Engineer: The target is a DNA-binding protein from Eubacteriales: MAAKAKINTARDLFYFSDDIMRITGFSQSKSYKIIKQMNKELEAQGKLTFEGRVSKRYFNERLGLDVDTRQKSRA

The starting antibody Fv, numbered sequentially along each chain, is: VH: QVQLQQSAAELARPGASVKMSCKASGYTFTTYLMHWIKQRPGQGLEWIGYIDLYFDDIEYNQKFRDKTTLTADKSSSTAYMQLSSLTSEDSAVYYCARQLNLRSPLDYWGQGTLVTVSA VL: QAVVTQESALTTSPGETVTLTCRSSTGAITDSSAPNWVQEKPDHLFTGLIGGTNKRAPGVPARFSGSLIGDKAALTITGAQTEDEAIYFCALLLRGSFVFGGGTKLTVL

Co-folded model of the target and the binder:
């Protein structure tokens, strides 16, 4: 878990729009739309969210990024 | 496994319109962008545009903006491209191809739909 | 209008390392250009190999790798095989649009 090795800040646990732009190549406008929609999905699950950022874990799982690789590494 | 199955070849007259399909299977349709690419005989590839199947956002190559209309039916996992006001320059093979995001591979392609425009 | 340029043809031999390049008329290629590499085999069989400069698609052999070299994007095949004979296209994300290069015909003799 990343929090064990460093300072626990919001940036360690969340992607912001700039992060999503770097990861996906999408515009800033589309990156904000992604954040808003994923947080809406999380809130429907009863989870707390914060405006302007999205859980790294949820983003990666939702878009299928490295999920199987990370799962094998953690097992 | 992942498959993109495109509709059959089209023979059309100048001035007509054609609408072709790309049916996806083996993955979650709405998670990927769907691109359309043109290949004329003896020529390379031209990017037409993509539809974001989650948000229904569309990006067009400016050259094709007045020529093409991209749509999709999420319930059937099928993307569509319509070509309008056909000319001989529209005679080509048209491919669909999926992409997770703009920094990912265009990993799977359809087999192509041949469009022939003939007077 | 951006032009993306590739070698028209390259010849290599089985076991050799070959590098295909991709250049943009608009300037040096960076990670923001999201270089994509696509293979075309006979009968219009297209397969994506690389996206985002260096991300291999699932099932693509490890001998295929992507990188940036100087101002260009590059596809390197380490230990080329006869089945690698194909046409290879690069595509670059330039001003919100993908632009394909003209393709490189790779012959493996």
């Amino acid at each position: 878990m990343a929090a064990k090795a460093k300072i626990n800040t919001a940036r360690d646990l969340f992607y912001f729009s700039d992060d999503i732009m770097r990861i996906t190549g999408f515009s800033q406008s589309k990156s904000y739309k992604i954040i808003k929609q994923m947080n809406k999905e999380l809130e429907a699950q009863g989870k707390l969210t914060f405006e302007g950022r999205v859980s790294k874990r949820y983003f990666n799982e939702r878009l299928g990024l490295d999920v199987d690789t990370r799962q094998k590494s953690r097992a | 496994q992942v498959q993109l199955q495109q509709s059959a070849a089209e023979l059309a007259r100048p001035g007509a319109s054609v609408k072709m399909s790309c049916k996806a299977s083996g993955y979650t349709f709405t998670t990927y962008l769907m691109h359309w690419i043109k290949q004329r005989p003896g020529q390379g590839l031209e990017w037409i545009g993509y539809i974001d199947l989650y948000f229904d956002d569309i990006e067009y190559n400016q050259k094709f903006r007045d020529k093409t209309t991209l749509t999709a039916d999420k319930s059937s996992s099928t993307a569509y491209m319509q070509l309008s006001s056909l000319t001989s320059e529209d005679s080509a093979v048209y491919y669909c191809a999926r992409q997770l995001n703009l920094r990912s591979p265009l990993d799977y392609w359809g087999q192509g739909t041949l469009v022939t425009v003939s007077a | 209008q951006a032009v993306v340029t590739q070698e028209s043809a390259l010849t290599t031999s089985p076991g050799e390392t070959v590098t295909l390049t991709c250049r943009s008329s608009t300037g040096a290629i960076t990670d923001s250009s999201a270089p994509n590499w696509v293979q075309e085999k006979p009968d219009h069989l297209f397969t994506g190999l690389i996206g985002g400069t260096n991300k291999r698609a699932p099932g693509v052999p490890a001998r295929f790798s992507g990188s940036l070299i100087g101002d260009k994007a590059a596809l390197t095949i380490t230990g080329a095989q006869t089945e690698d004979e194909a046409i290879y296209f690069c595509a670059l994300l330039l001003r919100g649009s993908f632009v394909f290069g003209g393709g490189t015909k790779l012959t493996v003799l």

Analyst: All structures and binding effects here are computed predictions, not measurements.

Engineer: The first round is heavy Phe55His, in CDR-H2, where the phenylalanine rests against target Lys33, Ile34 and Gln37. Is predicted binding tighter, looser or the same?

Analyst: Looser, so the starting design stays. No reliable pose emerges, but a smaller, more polar ring probably covers target Ile34 less well.

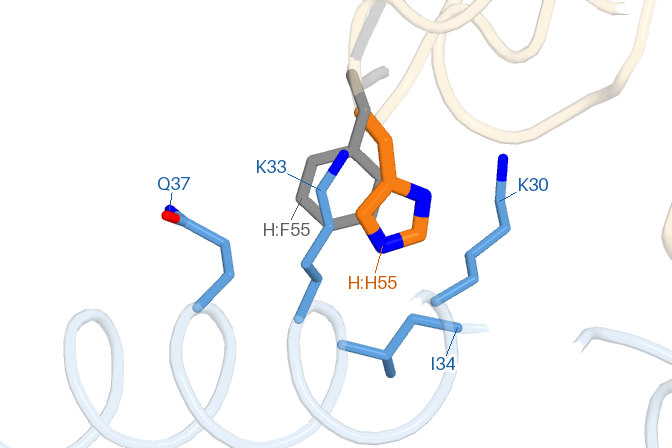
Heavy Phe55His is overlaid on the earlier pose, old side chain gray and new orange, with target Lys33, Ile34 and Gln37 blue. Dashes in these pictures mark polar contacts in a single prediction; some don't hold up in repeat predictions, and the text doesn't count them.

Engineer: Next is heavy Leu33Met + Asn101Lys + Arg103Gln. The leucine touches target Phe26, and the asparagine target Thr24 and Phe26. The arginine hydrogen-bonds to the target backbone at Arg22 and Thr24. True or false: binding stays about equal?

Analyst: False; it is predicted to be far worse. Without a dependable structure, I can't assign the loss to any one edit.

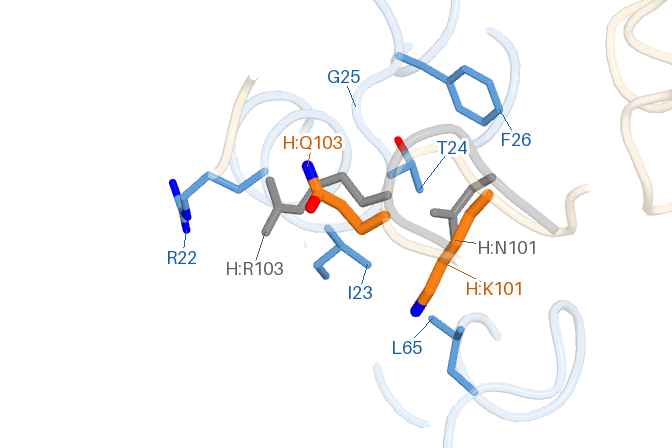
Heavy Asn101Lys + Arg103Gln is overlaid on the earlier pose beside target Arg22, Thr24 and Phe26.

Engineer: Heavy Tyr54 hydrogen-bonds to target Gln37 and Glu41 and leans on target Arg62. Does Tyr54Glu raise binding?

Analyst: It doesn't; predicted binding drops sharply. The new contacts are uncertain, but this design likely depends on the ring's packing and the hydroxyl's reach. Glutamate may also repel target Glu41.

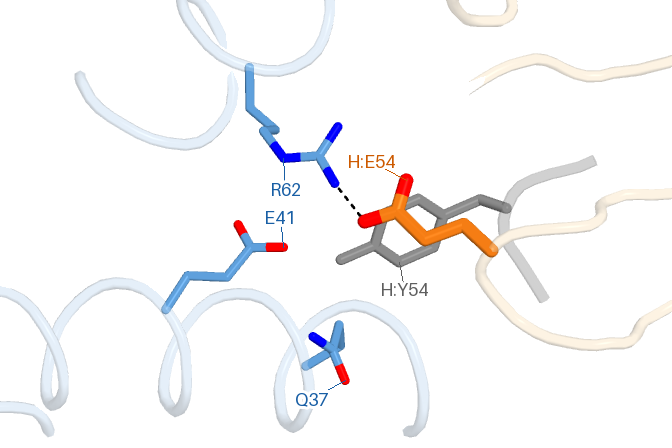
Heavy Tyr54Glu appears with target Gln37, Glu41 and Arg62.

Engineer: Heavy Tyr54Arg + Phe55Met + Asn101Asp replaces both rings on the target helix around Gln37, plus the asparagine against target Thr24 and Phe26. Your verdict?

Analyst: Far looser in the prediction, with no clear pose. Losing two neighbouring aromatic surfaces is a plausible cause, though the edits aren't separated.

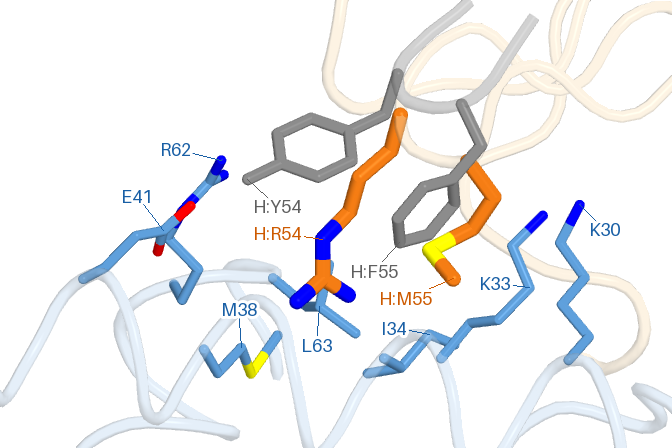
Heavy Tyr54Arg + Phe55Met is overlaid on the earlier pose near target Ile34, Glu41 and Arg62.

Engineer: Heavy Asp52 forms a salt bridge with target Lys30, and heavy Asp57 with target Lys30 and Lys33. Claim: Asp52Trp + Asp57Glu binds about as well as the best design so far.

Analyst: True, they are predicted to be about equal, so the edits aren't kept. The tryptophan reaches target Phe26, Ile34 and Leu63, and the glutamate pairs with target Lys33. Heavy Tyr50 and Glu59 pick up target Lys30. These gains may offset the lost bridges.

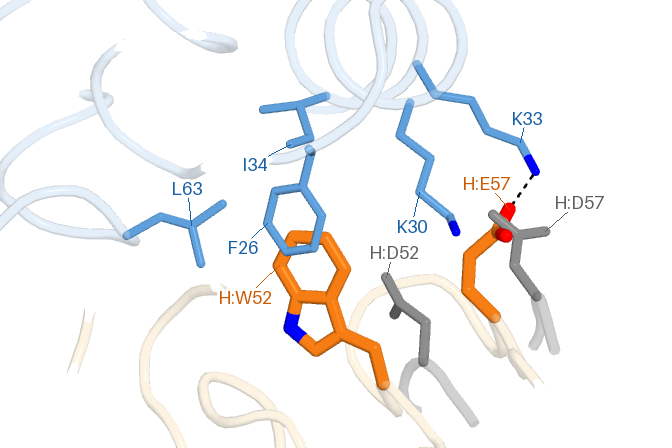
Heavy Asp52Trp + Asp57Glu appears with target Phe26, Lys30, Lys33, Ile34 and Leu63.

Engineer: Now heavy Phe55Leu + Leu102Ile + Arg103Pro. The phenylalanine lies on the target helix at Ile34, while the other two, in CDR-H3, bond backbone to backbone with target Thr24. Does binding rise?

Analyst: No, it is expected to fall steeply, and the pose is unresolved. Proline lacks a backbone NH and could disrupt that pairing, but either other edit may contribute.

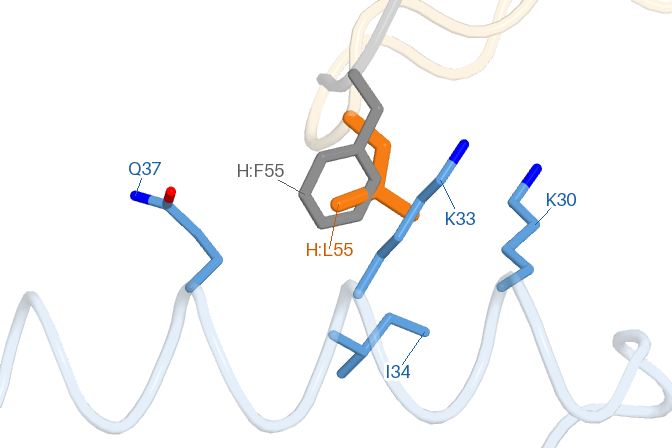
Heavy Phe55Leu appears with target Lys33, Ile34 and Gln37.

Engineer: Heavy Arg103Lys changes only the arginine, which bonds to the target backbone at Arg22 and Thr24 and lies over target Thr24 and Gly25. Tighter, looser or the same?

Analyst: Tighter, as modelled, making this the best design so far. Lysine retains those contacts and adds packing against target Arg22 and Ile23. Its slimmer tip may fit this helix end better while keeping the positive charge.

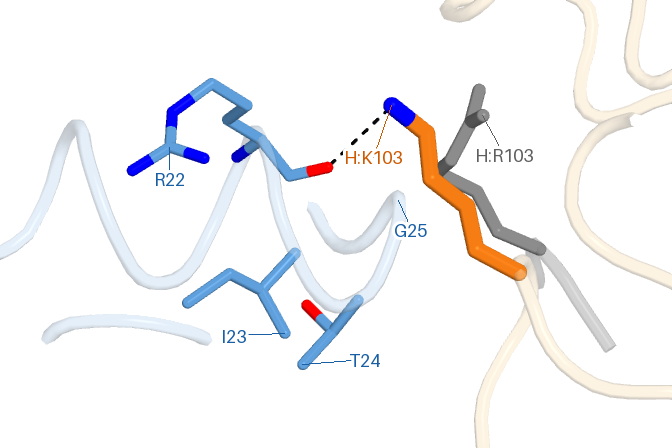
Heavy Arg103Lys appears with target Arg22, Ile23, Thr24 and Gly25.

Engineer: On that design, take heavy Leu33Asn + Tyr54Ile + Tyr108Phe. Heavy Leu33 meets target Phe26, heavy Tyr54 bonds to target Gln37 and Glu41, and heavy Tyr108 has no consistent target contact. True or false: binding is about equal?

Analyst: False; computed binding is much weaker, with no trustworthy pose. Asparagine is a poor partner for a phenyl ring and isoleucine cannot make the tyrosine's hydrogen bonds, so either could matter.

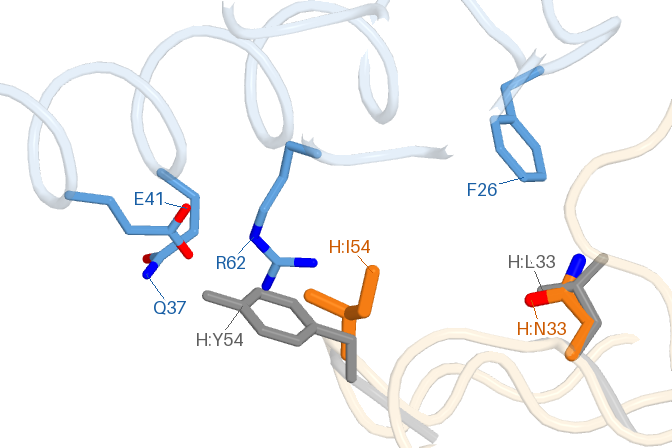
Heavy Leu33Asn + Tyr54Ile is overlaid on the earlier pose near target Phe26, Gln37 and Glu41.

Engineer: Does heavy Tyr54Lys alone, replacing that same partner of target Gln37 and Glu41, raise binding?

Analyst: It doesn't; it lowers predicted binding greatly. The lysine can't be placed reliably, but presumably nothing in this design makes up for the tyrosine's contacts, and target Arg62 may repel the new charge.

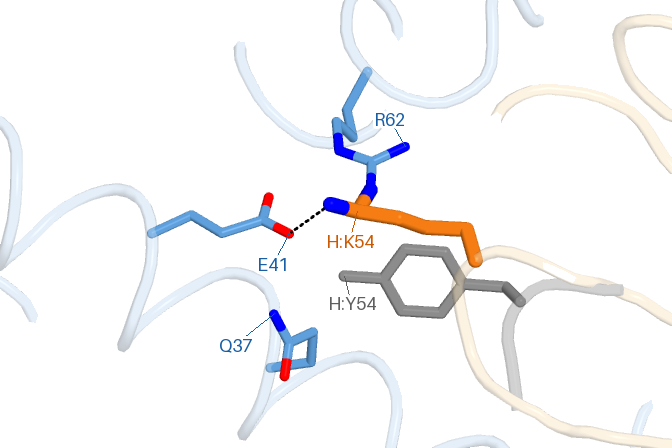
Heavy Tyr54Lys appears with target Gln37, Glu41 and Arg62.

Engineer: Give a verdict on heavy Asp57Phe + Lys103Arg + Leu106Phe. The aspartate pairs with target Lys30 and Lys33, the lysine runs along target Arg22 to Gly25, and the leucine makes no lasting target contact.

Analyst: Far looser by prediction, and the geometry is unclear. Removing the salt bridges and undoing the earlier lysine gain probably both cost something.

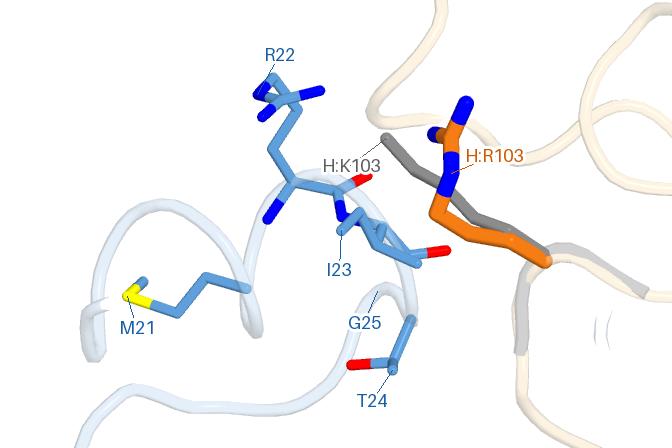
Heavy Lys103Arg is overlaid on the earlier pose along target Met21 to Gly25.

Engineer: Heavy Leu100 touches target Leu63 and Leu65. Heavy Leu102 sits on target Gly25 and Phe26 and pairs with the backbone of target Thr24. Claim: Leu100Trp + Leu102Ile leaves binding about equal.

Analyst: False; the variant is predicted to bind far worse. No convincing pose shows why. Tryptophan might crowd the target leucines, or isoleucine's branch near the backbone might strain the pairing.

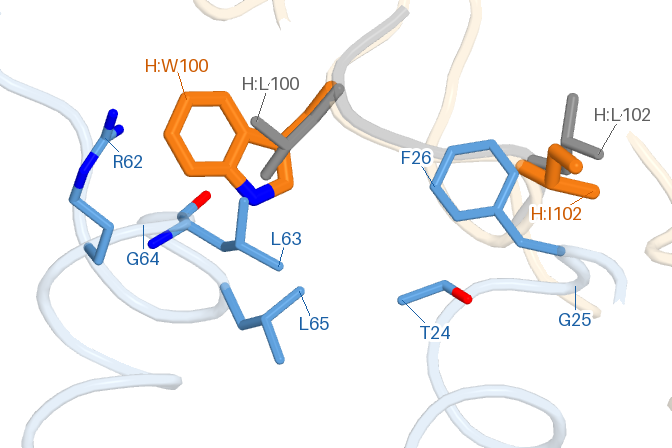
Heavy Leu100Trp + Leu102Ile is overlaid on the earlier pose near target Thr24, Phe26, Leu63 and Leu65.

Engineer: Heavy Asp52Gln + Asn101Phe replaces the aspartate paired with target Lys30 and the asparagine against target Thr24 and Phe26. Does that raise binding?

Analyst: It does, by a large predicted margin, and both edits carry forward. Heavy Phe101 contacts target Ile23, Thr24, Phe26, Leu63 and Leu65, while heavy Gln52 only grazes target Phe26. Filling that mostly hydrophobic patch is the likeliest gain, though neither edit is isolated. Among other shifts, heavy Thr31 gains a hydrogen bond to target Arg62, and heavy Asp57 loses its bridge to target Lys33.

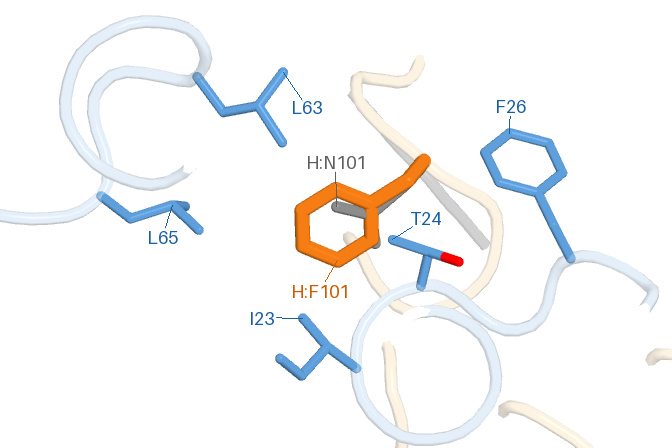
Heavy Asn101Phe appears with target Ile23, Thr24, Phe26, Leu63 and Leu65.

Engineer: Next is heavy Thr31Asp + Gln52Asp + Tyr54Lys. The threonine bonds to target Arg62 and the glutamine brushes target Phe26. The tyrosine now lies against target Gln37, Met38, Glu41 and Arg62, bonding to Glu41. Tighter, looser or the same?

Analyst: Tighter in the prediction, so this becomes the best design so far. Heavy Asp31 forms a salt bridge with target Arg62, heavy Asp52 with target Lys30, and heavy Asp57 regains target Lys33, though heavy Tyr50 and Glu59 release target Lys30. Heavy Lys54 touches target Gln37 but sits near the positive target Arg62. Since Tyr54Lys alone fares badly in the earlier design, the new bridges or heavy Phe101 may be compensating for it.

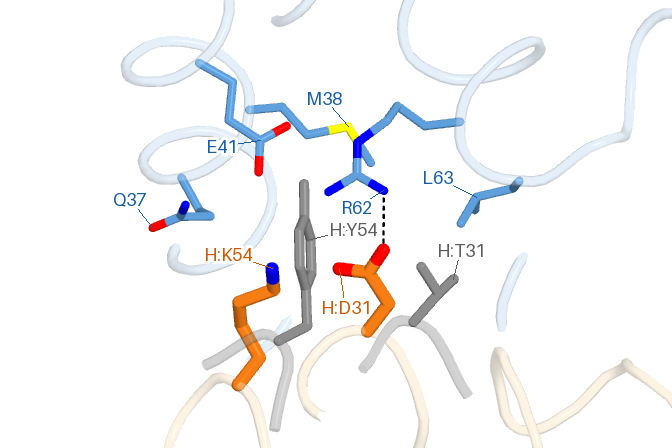
Heavy Thr31Asp + Tyr54Lys appears with target Gln37, Glu41 and Arg62.

Engineer: Heavy Leu33, in CDR-H1, still rests on target Phe26. True or false: Leu33Lys binds about equally?

Analyst: False; modelled binding is far worse, with no settled pose. Burying a charge against that ring is probably costly.

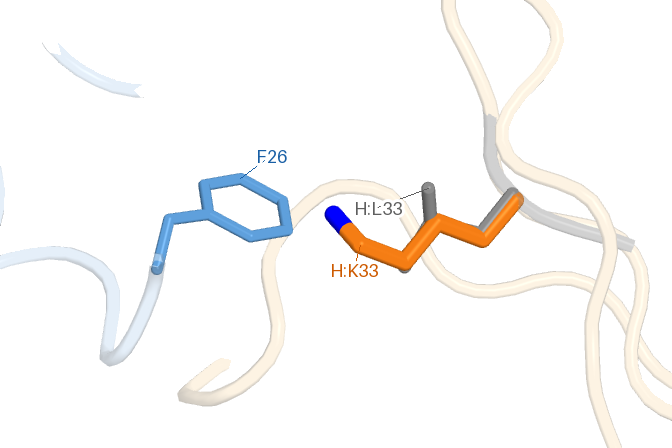
Heavy Leu33Lys is overlaid on the earlier pose beside target Phe26.

Engineer: Heavy Asp57 bridges target Lys30 and Lys33. Does Asp57Ile raise binding?

Analyst: It doesn't; predicted binding falls a long way. The new contacts are uncertain, but isoleucine cannot pair with either lysine, which likely explains the loss.

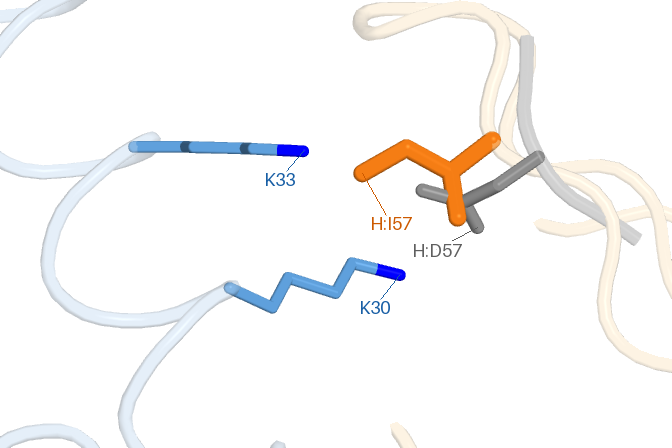
Heavy Asp57Ile appears with target Lys30 and Lys33.

Engineer: Which design is best overall?

Analyst: The one with heavy Thr31Asp + Tyr54Lys + Asn101Phe + Arg103Lys, with heavy Asp52 restored and the light chain unchanged. Its interface is confidently modelled, and it is predicted to bind far better than the start.

Its sequence is: VH: QVQLQQSAAELARPGASVKMSCKASGYTFTDYLMHWIKQRPGQGLEWIGYIDLKFDDIEYNQKFRDKTTLTADKSSSTAYMQLSSLTSEDSAVYYCARQLFLKSPLDYWGQGTLVTVSA VL: QAVVTQESALTTSPGETVTLTCRSSTGAITDSSAPNWVQEKPDHLFTGLIGGTNKRAPGVPARFSGSLIGDKAALTITGAQTEDEAIYFCALLLRGSFVFGGGTKLTVL

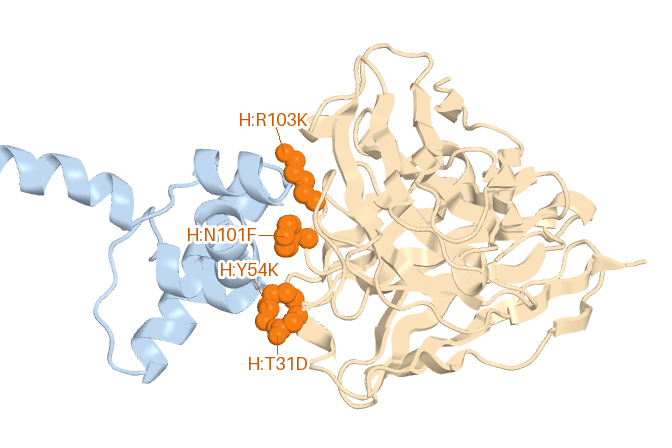
The final complex shows the target in pale blue and the binder in pale orange, with side chains that differ from the start as orange spheres.

Engineer: What does this target want from a binder?

Analyst: The predictions favor a hydrophobic centre, with heavy Leu33, Phe101 and Leu102 around target Phe26. Heavy Phe101 also reaches target Leu63 and Leu65, and heavy Leu100 joins it on the former. Heavy 102 and 103 pair their backbones with target Thr24, with lysine preferred to arginine at 103. On the target helix around Ile34, heavy 55 does better as phenylalanine than histidine.

Around that centre, they favor acids facing the target's positive charges: heavy Asp31 for target Arg62, heavy Asp52 for target Lys30, and heavy Asp57 for target Lys30 and Lys33. Heavy 52 appears tolerant, accepting tryptophan or glutamine alongside other edits.

They argue against lysine at heavy 33, a hydrophobic residue at heavy 57, and removing heavy Tyr54 without support elsewhere. Heavy Trp100, Ile102 and Pro103 are suspect too, though each appears only in combined edits.